Changing a minibinder against a bacterial DUF4274 protein

The target was a bacterial DUF4274 domain-containing protein.

Target sequence: MYYQNWSELKKFNPVKDGKWDQELLYEYLVSSCYKNFEQPLNDFFSSYQNDEALAELLFDFLLNEEYDGSESQIGAAFYLSKFDKTILKKKKGLLLQAQQNPVNWKRPFKDNSYLEWL

Starting minibinder sequence: SKQKVKVLKKVEDGEPAANIGIRISREKLRKVLEQLRDRGYILMVKTKKLEDGRYIVHARLRYDDRLIDIIKRILKENGIDVDLEVEE

Here is the predicted structure of the unmutated complex.
């Protein structure tokens, strides 16, 4: 699916019984970024801001070179920036690795505000 | 040899756009995409790593009358030799 609107994309739910389909999640992230993080995809992701399995997959999109250059990395950074802080603290090493990347679109936080609670 | 790249012009979501697919080495991927994003041309990019280590890049770009020349220059500056063919 190269280009999707929400009415088509919602037919392909990326999570079932707490288990995420990484390929469908990729499409959701790309589509959300393409739609400038508008509703309803923003609402979809806001429901999972405490899901640790999702956080792990979002960090994989950022840190695994397999995904380099895709809008999935921009989407992953955006949604990680809104994640439950206790979960981000548990993943401090991954967050710091992402924040140190010279490629700015891989950084969840655009400034050092995350240091106040990390 | 030159890779043949078709630029497909369409109106997408009420916006003039161009769809392009191109193979790029990992080393050149970042600079090409940064240059296109910095100029505001990126609407959407998907990438997939190929078994030979290159990436297939499928991009939807904002189309204006400068886009084709800008793409040619960015690719040339990054050592990517392509034959662009524009379709309506």
């Amino acid at each position: 699916m190269y280009y999707q609107n929400w009415s088509e994309l919602k037919k392909f739910n990326p999570v079932k019984d707490g288990k995420w389909d990484q390929e469908l999640l990729y499409e959701y992230l790309v589509s959300s970024c393409y739609k400038n993080f508008e509703q309803p995809l923003n609402d979809f992701f806001s429901s999972y801001q405490n899901d640790e399995a999702l956080a792990e997959l979002l960090f994989d999109f950022l840190l695994n070179e397999e995904y380099d250059g895709s809008e999935s990395q921009i989407g992953a950074a955006f949604y990680l920036s809104k994640f439950d802080k206790t979960i981000l603290k548990k993943k401090k090493g991954l967050l710091l690795q992402a924040q140190q990347n010279p490629v700015n679109w891989k950084r969840p936080f655009k400034d050092n505000s995350y240091l106040e609670w990390l | 040899s030159k890779q043949k790249v078709k630029v497909l012009k369409k109106v997408e979501d009420g916006e003039p756009a161009a769809n392009i697919g191109i193979r790029i080495s990992r080393e050149k991927l970042r600079k090409v995409l940064e240059q296109l994003r910095d100029r505001g041309y990126i609407l959407m990019v998907k990438t997939k790593k190929l078994e030979d280590g290159r990436y297939i890049v499928h991009a939807r770009l904002r189309y204006d009358d400068r886009l084709i020349d800008i793409i040619k220059r960015i690719l040339k500056e990054n050592g990517i030799d392509v034959d662009l063919e524009v379709e309506e």

The structures were predicted, and each change's effect was inferred from the computed interface rather than measured.

We begin with Asp13Val/Ala59Phe, a pair of binder changes that was predicted to be harmful. Asp13, in a loop, had made a hydrogen bond to the target's Tyr34 and a salt bridge with its Lys35, while the backbone of Ala59, in strand 4, had bonded to target Tyr2. Valine cannot replace those polar side-chain contacts, and phenylalanine needs far more room than alanine. Either could have mattered, but the variant could not be placed reliably on the target. The starting sequence remained the working design.

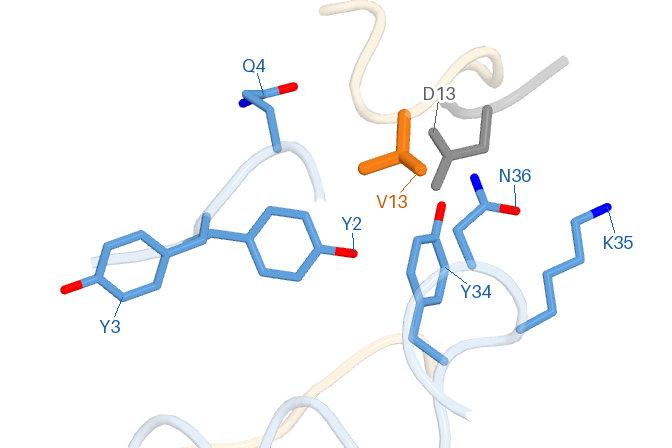
Asp13Val is shown with the old side chain in gray, the new one in orange, and target residues, including Tyr34, Lys35 and Asn36, in blue. Dashes in these pictures mark polar contacts in a single prediction; the discussion ignores those that don't recur across predictions.

In round two, Leu29Ile/Lys46Thr was predicted to destabilize the complex. Leu29, in helix 1, had rested against target Asp68. Lys46, in strand 3, had lain against the target's Tyr2, Tyr26 and Val30, bonded to the backbone of its Met1 and paired with its Glu27. Threonine has neither lysine's reach nor its charge, but with both changes made together and no dependable bound structure, the blame could not be divided. Both were dropped.

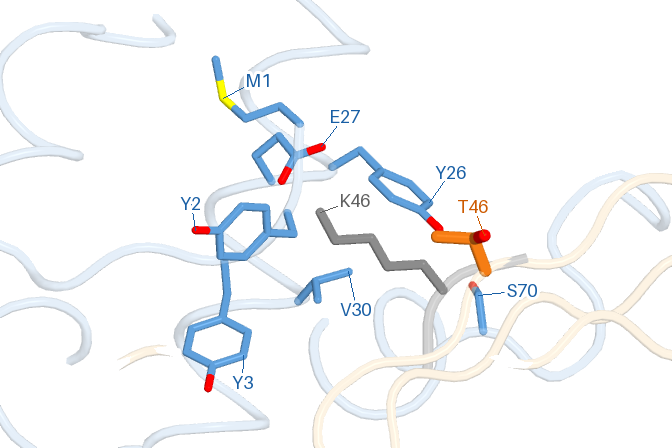
Lys46Thr is shown with target Met1, Tyr2, Tyr26, Glu27 and Val30.

Next came Thr47Gln, which was predicted to be harmful and was set aside. This strand 3 threonine had sat against the target's Gly69 and Ser70, with hydrogen bonds to target Tyr26 and the backbone of target Asp68. The new arrangement was uncertain, but a longer side chain may not have fitted so close to the target's loop.

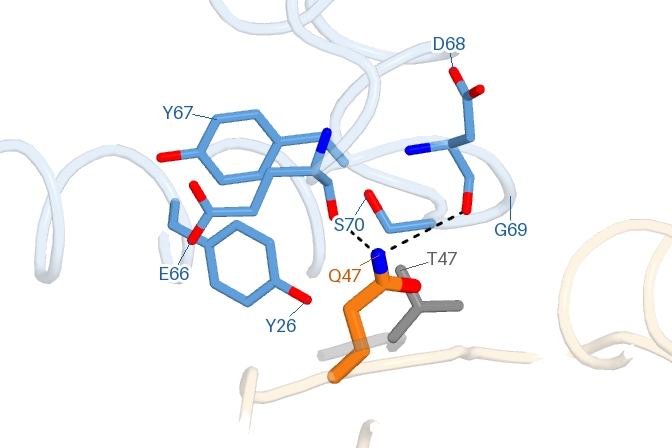
Thr47Gln appears beside target Tyr26, Asp68, Gly69 and Ser70.

Round four, Val45Arg, was predicted to destabilize the complex. Val45, on the same strand, had touched target Glu71 and shared a backbone-to-backbone hydrogen bond with it. Arginine beside glutamate may sound attractive, yet no convincing complex emerged, perhaps because its bulk kept the backbones apart. Valine stayed.

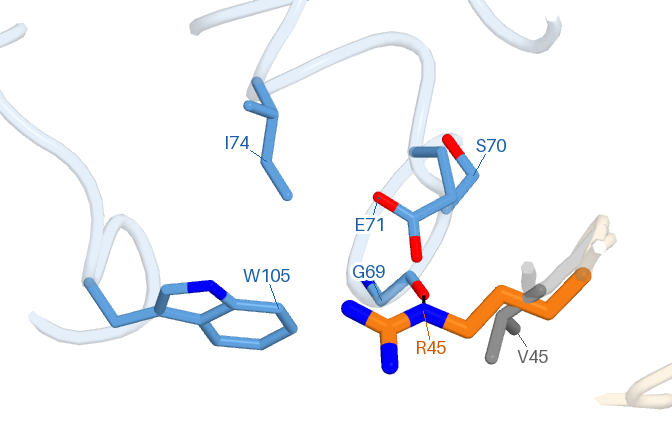
Val45Arg is shown with target Ser70, Glu71, Ile74 and Trp105.

Leu29Met, in round five, was predicted to be helpful. Where leucine had touched only target Asp68, methionine also reached target Gly69, suggesting that a flexible, unbranched side chain followed this loop more closely. Elsewhere, binder Asp13 traded its salt bridge with target Lys35 for a hydrogen bond to target Asn36. The gain came even though binder Met44 lost contact with target Val30 and binder Arg37 came near the like-charged target Arg107. Met29 joined the working design.

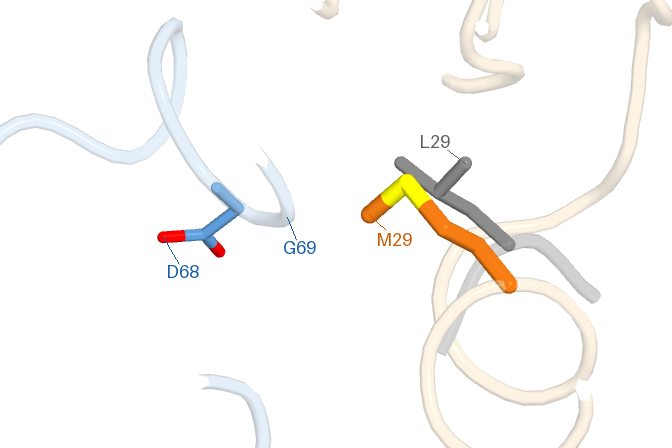
Leu29Met appears next to target Asp68 and Gly69.

Round six brought Leu43Arg/Lys46Asn, predicted to be very harmful. Leu43, in strand 3, had leaned on target Tyr34, and Lys46 had offered both a long hydrocarbon stem for the target's tyrosines and a charge for its Glu27. Asparagine offers neither, while arginine put a charge at a hydrophobic contact. Both are plausible causes, though there was no trustworthy structure to inspect. The pair was discarded.

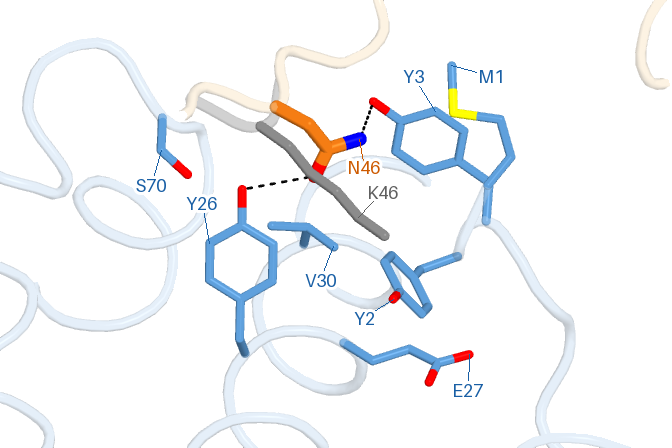
Lys46Asn is shown among target Met1, Tyr2, Tyr26, Glu27 and Val30.

A single change followed, Leu43Lys, and it was predicted to destabilize the complex. Lysine still touched target Tyr34. Binder Asp13 switched its hydrogen bond from target Asn36 to Tyr34, and binder Met44 regained target Val30, but the backbone of binder His58 lost its bond to target Tyr2. These mixed shifts gave no clear explanation. Leucine, which was retained, may simply have been a better hydrophobic partner for the ring.

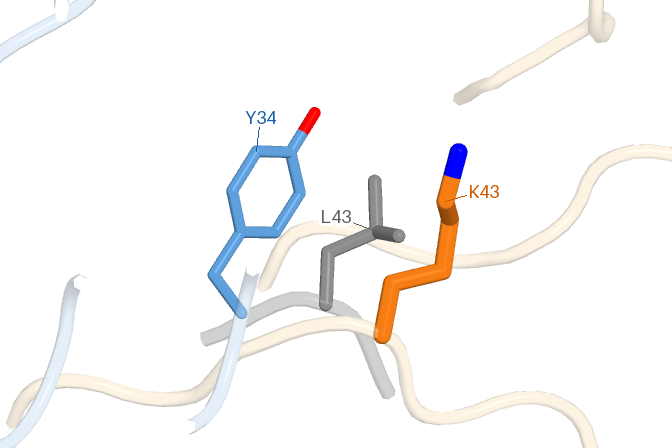
Leu43Lys appears beside target Tyr34.

In round eight, Lys46Thr on its own was predicted to be strongly harmful, and it was not kept. The binder no longer had a well-defined position on the target. This isolated the importance of Lys46, which the earlier pairs could not do. Most likely, a short, neutral side chain could neither span the target's Tyr2, Tyr26 and Val30 nor pair with its Glu27.

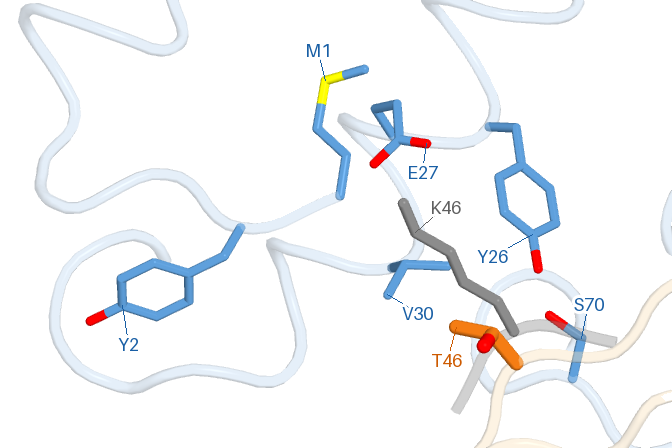
Lys46Thr is drawn with target Tyr2, Tyr26, Glu27 and Val30.

For Val45Gln, in round nine, the prediction was a large destabilization. In the working design, valine nestled against target Ser70 while its backbone bonded to target Glu71. Glutamine could in principle make the same backbone bond, but gave no reliable complex. As with arginine, a longer, more polar side chain seemed ill suited here, and the change was dropped.

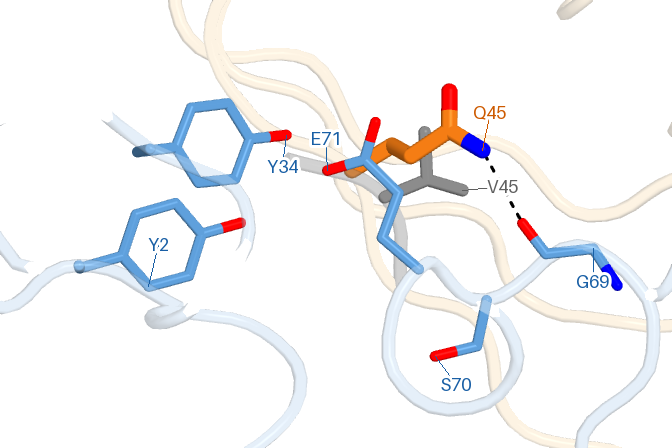
Val45Gln is shown near target Gly69, Ser70 and Glu71.

Round ten, His58Asp, was predicted to stabilize the complex. This strand 4 position kept its backbone hydrogen bond to target Tyr2, and the aspartate also settled against that tyrosine. Binder Met44 gained a backbone bond to the same residue, while in helix 1, Arg26 gained packing against target Glu65 and Arg30 a salt bridge with target Asp68. The smaller, acidic side chain may have let the whole binder seat better. Asp58 was carried forward with Met29.

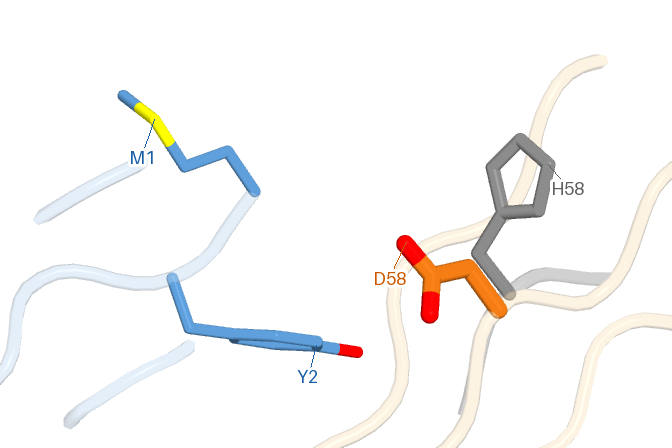
His58Asp appears with target Met1 and Tyr2.

Then came Arg30His/Asp69Ser, predicted to be helpful. Arg30 had paired with target Asp68 and touched target Val103. Histidine gave up the salt bridge but lay against the target's Asp68, Val103 and Trp105 and hydrogen-bonded to its Lys106. Binder Leu33 also reached target Trp105, and binder Lys49 gained packing against target Glu65, although binder Arg26 now sat near the like charge of target Lys106. The binder's position 69, in helix 2, had no lasting target contact before or after. A compact ring fitting this patch is therefore a tempting explanation, but neither change was tried alone. Both entered the working design.

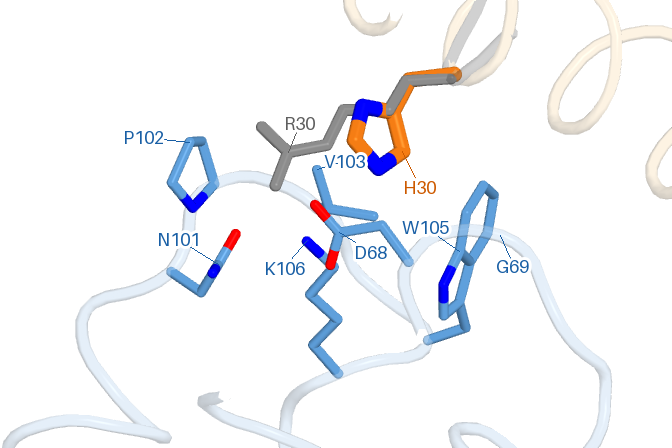
Arg30His is shown with target Asp68, Val103, Trp105 and Lys106.

Asp58Met, in round twelve, was predicted to destabilize the complex greatly. The backbone bond to target Tyr2 disappeared, and methionine found no consistent contact in its place. Among other shifts, binder Glu15 lost a salt bridge with target Lys35 as binder Asp13 gained one, and binder His30 left target Val103. Histidine and aspartate had both supported the bond to Tyr2, so the side chain probably influenced how this backbone was presented. Aspartate stayed.

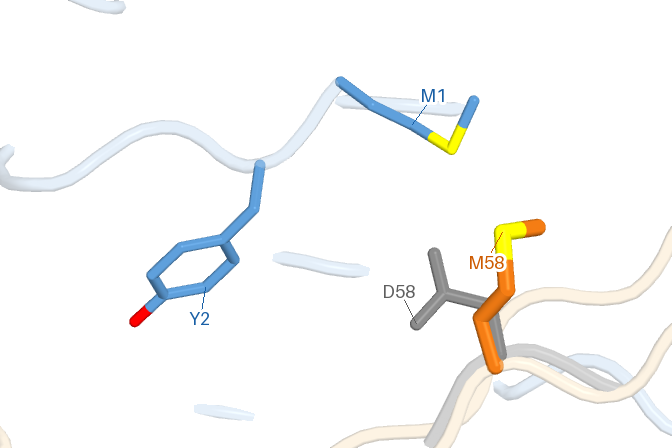
Asp58Met appears beside target Met1 and Tyr2.

Round thirteen was Tyr55Lys, predicted to be very harmful. Tyr55, in strand 4, had bonded to the backbone of target Glu65 and rested on target Asp68. Lysine bonded to the backbones of the target's Glu65 and Glu66 but lost the packing, and binder His30 parted from target Val103 and Trp105. Even beside acidic residues, a positive charge apparently could not replace the broad aromatic ring, and the tyrosine was kept.

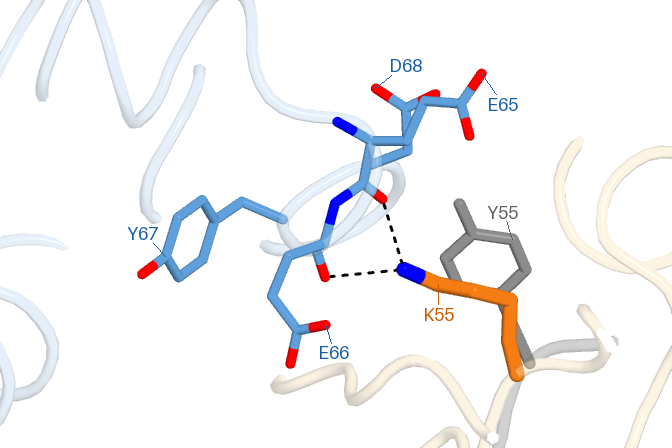
Tyr55Lys is shown with target Glu65, Glu66, Tyr67 and Asp68.

With Ile24Ala, the complex was predicted to be severely destabilized. Neither residue at this strand 2 position made sustained contact with the target, so direct contacts did not explain the result. Yet binder Arg26 lost its packing against target Glu65, and binder His30 lost target Val103 and Trp105 while gaining a bond to target Asp68. Removing most of the isoleucine may have weakened the internal support for helix 1. The change was rejected.

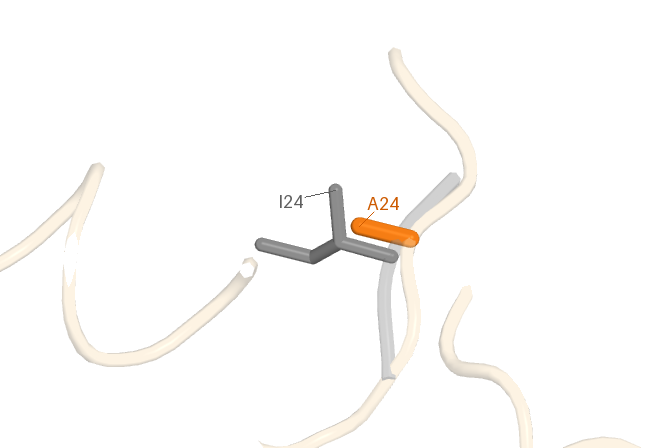
Ile24Ala is shown with no target residue close enough to be drawn.

In round fifteen, Glu34Asp/Lys49Gln was predicted to be harmful. Glu34, in helix 1, had only grazed target Trp105, and the shorter aspartate lost even that. Lys49, in strand 3, had lain along the target's Glu65 and Glu66, forming a salt bridge with the former, whereas glutamine merely brushed them. Binder His30 and Leu33 also lost target Trp105. The missing charge and the looser packing could each have contributed, and neither change was kept.

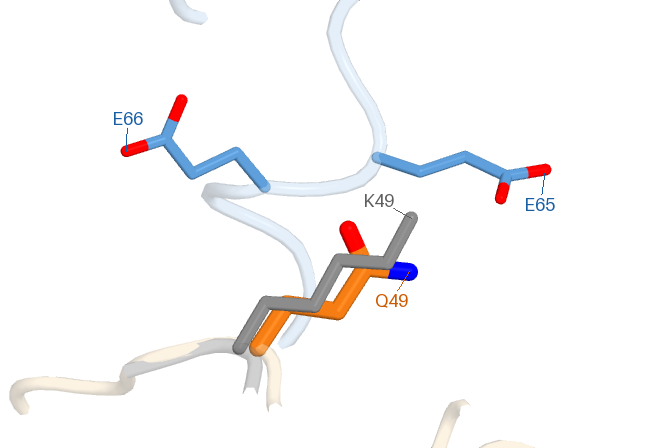
Lys49Gln appears next to target Glu65 and Glu66.

Val45Tyr followed and was predicted to destabilize the complex sharply. Valine's close fit against the target's Ser70 and Glu71 gave way to an uncertain placement of the binder. Charged, neutral polar and aromatic replacements had now all fared worse. All were larger than valine and lacked its strand-favoring branch near the backbone, which pointed to size and shape. The working design was unchanged.

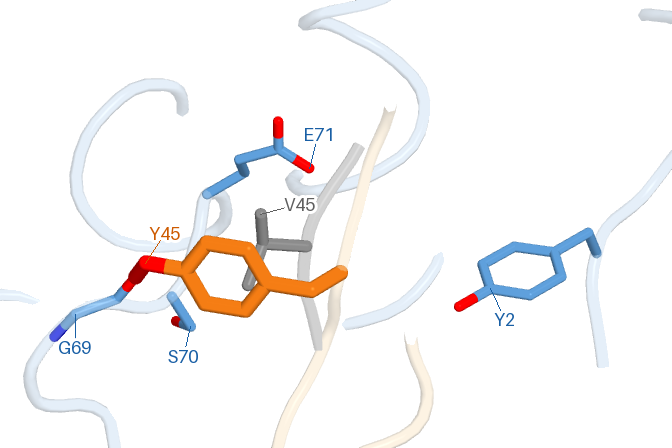
Val45Tyr is shown with target Tyr2, Gly69, Ser70 and Glu71.

Round seventeen, Met44Pro, was predicted to be highly harmful. Methionine had touched the target's Tyr2, Val30 and Tyr34. Proline kept contact with both tyrosines but exchanged Val30 for target Cys33. New contacts appeared, including binder Glu12 against target Gln4, but binder Arg26 lost its salt bridge and packing with target Glu65, and binder Asp13 its bond to target Asn36. Proline constrains the backbone and may have distorted strand 3, shifting distant contacts. Methionine was retained.

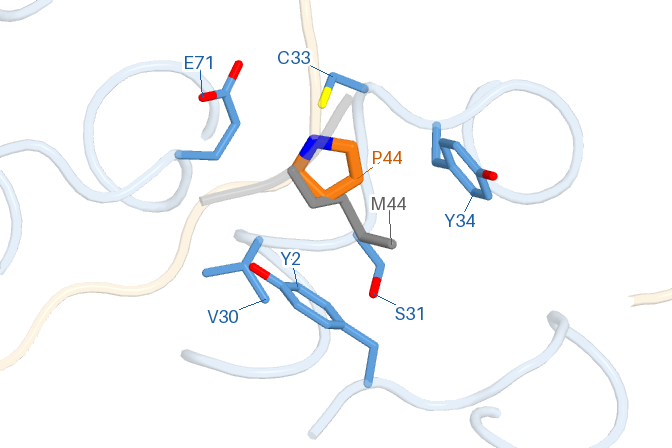
Met44Pro appears among target Tyr2, Val30, Cys33 and Tyr34.

The best design overall was the one from round eleven, carrying Leu29Met/Arg30His/His58Asp/Asp69Ser. Its interface was modelled with confidence, and together its changes were predicted to stabilize the complex greatly relative to the start.

Final minibinder sequence: SKQKVKVLKKVEDGEPAANIGIRISREKMHKVLEQLRDRGYILMVKTKKLEDGRYIVDARLRYDDRLISIIKRILKENGIDVDLEVEE

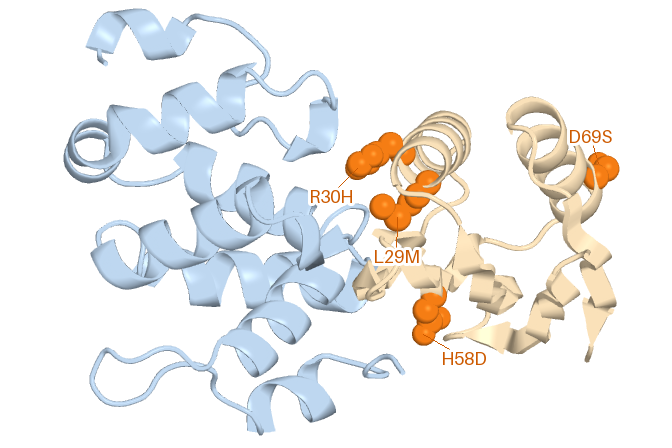
The whole final complex is shown with the target in pale blue, the binder in pale orange, and side chains that differ from the start as orange spheres.

So what did this target want from a binder? The predictions favored a closely fitted strand 3: hydrophobic Leu43 and Met44 against target Tyr34, compact Val45 and Thr47 along the target's stretch from Asp68 to Glu71, and a long, positive Lys46 lying across target Tyr2 and Tyr26 and pairing with its Glu27. On strand 4, they favored an aromatic Tyr55 against target Asp68 and a small, polar Asp58 beside target Tyr2.

In helix 1, they favored a flexible Met29 against target Asp68 and Gly69 and, with less certain credit, a His30 ring by target Val103 and Trp105. The binder's Arg26 and Arg37 met acidic target residues, as did Lys49 on strand 3, although none was varied alone. The predictions argued against enlarging binder positions 45 and 47, shortening Lys46, placing a positive charge at 43 or 55, and putting proline at 44 or methionine at 58. They also favored keeping the bulk of Ile24, which seemed to support the interface from within the binder.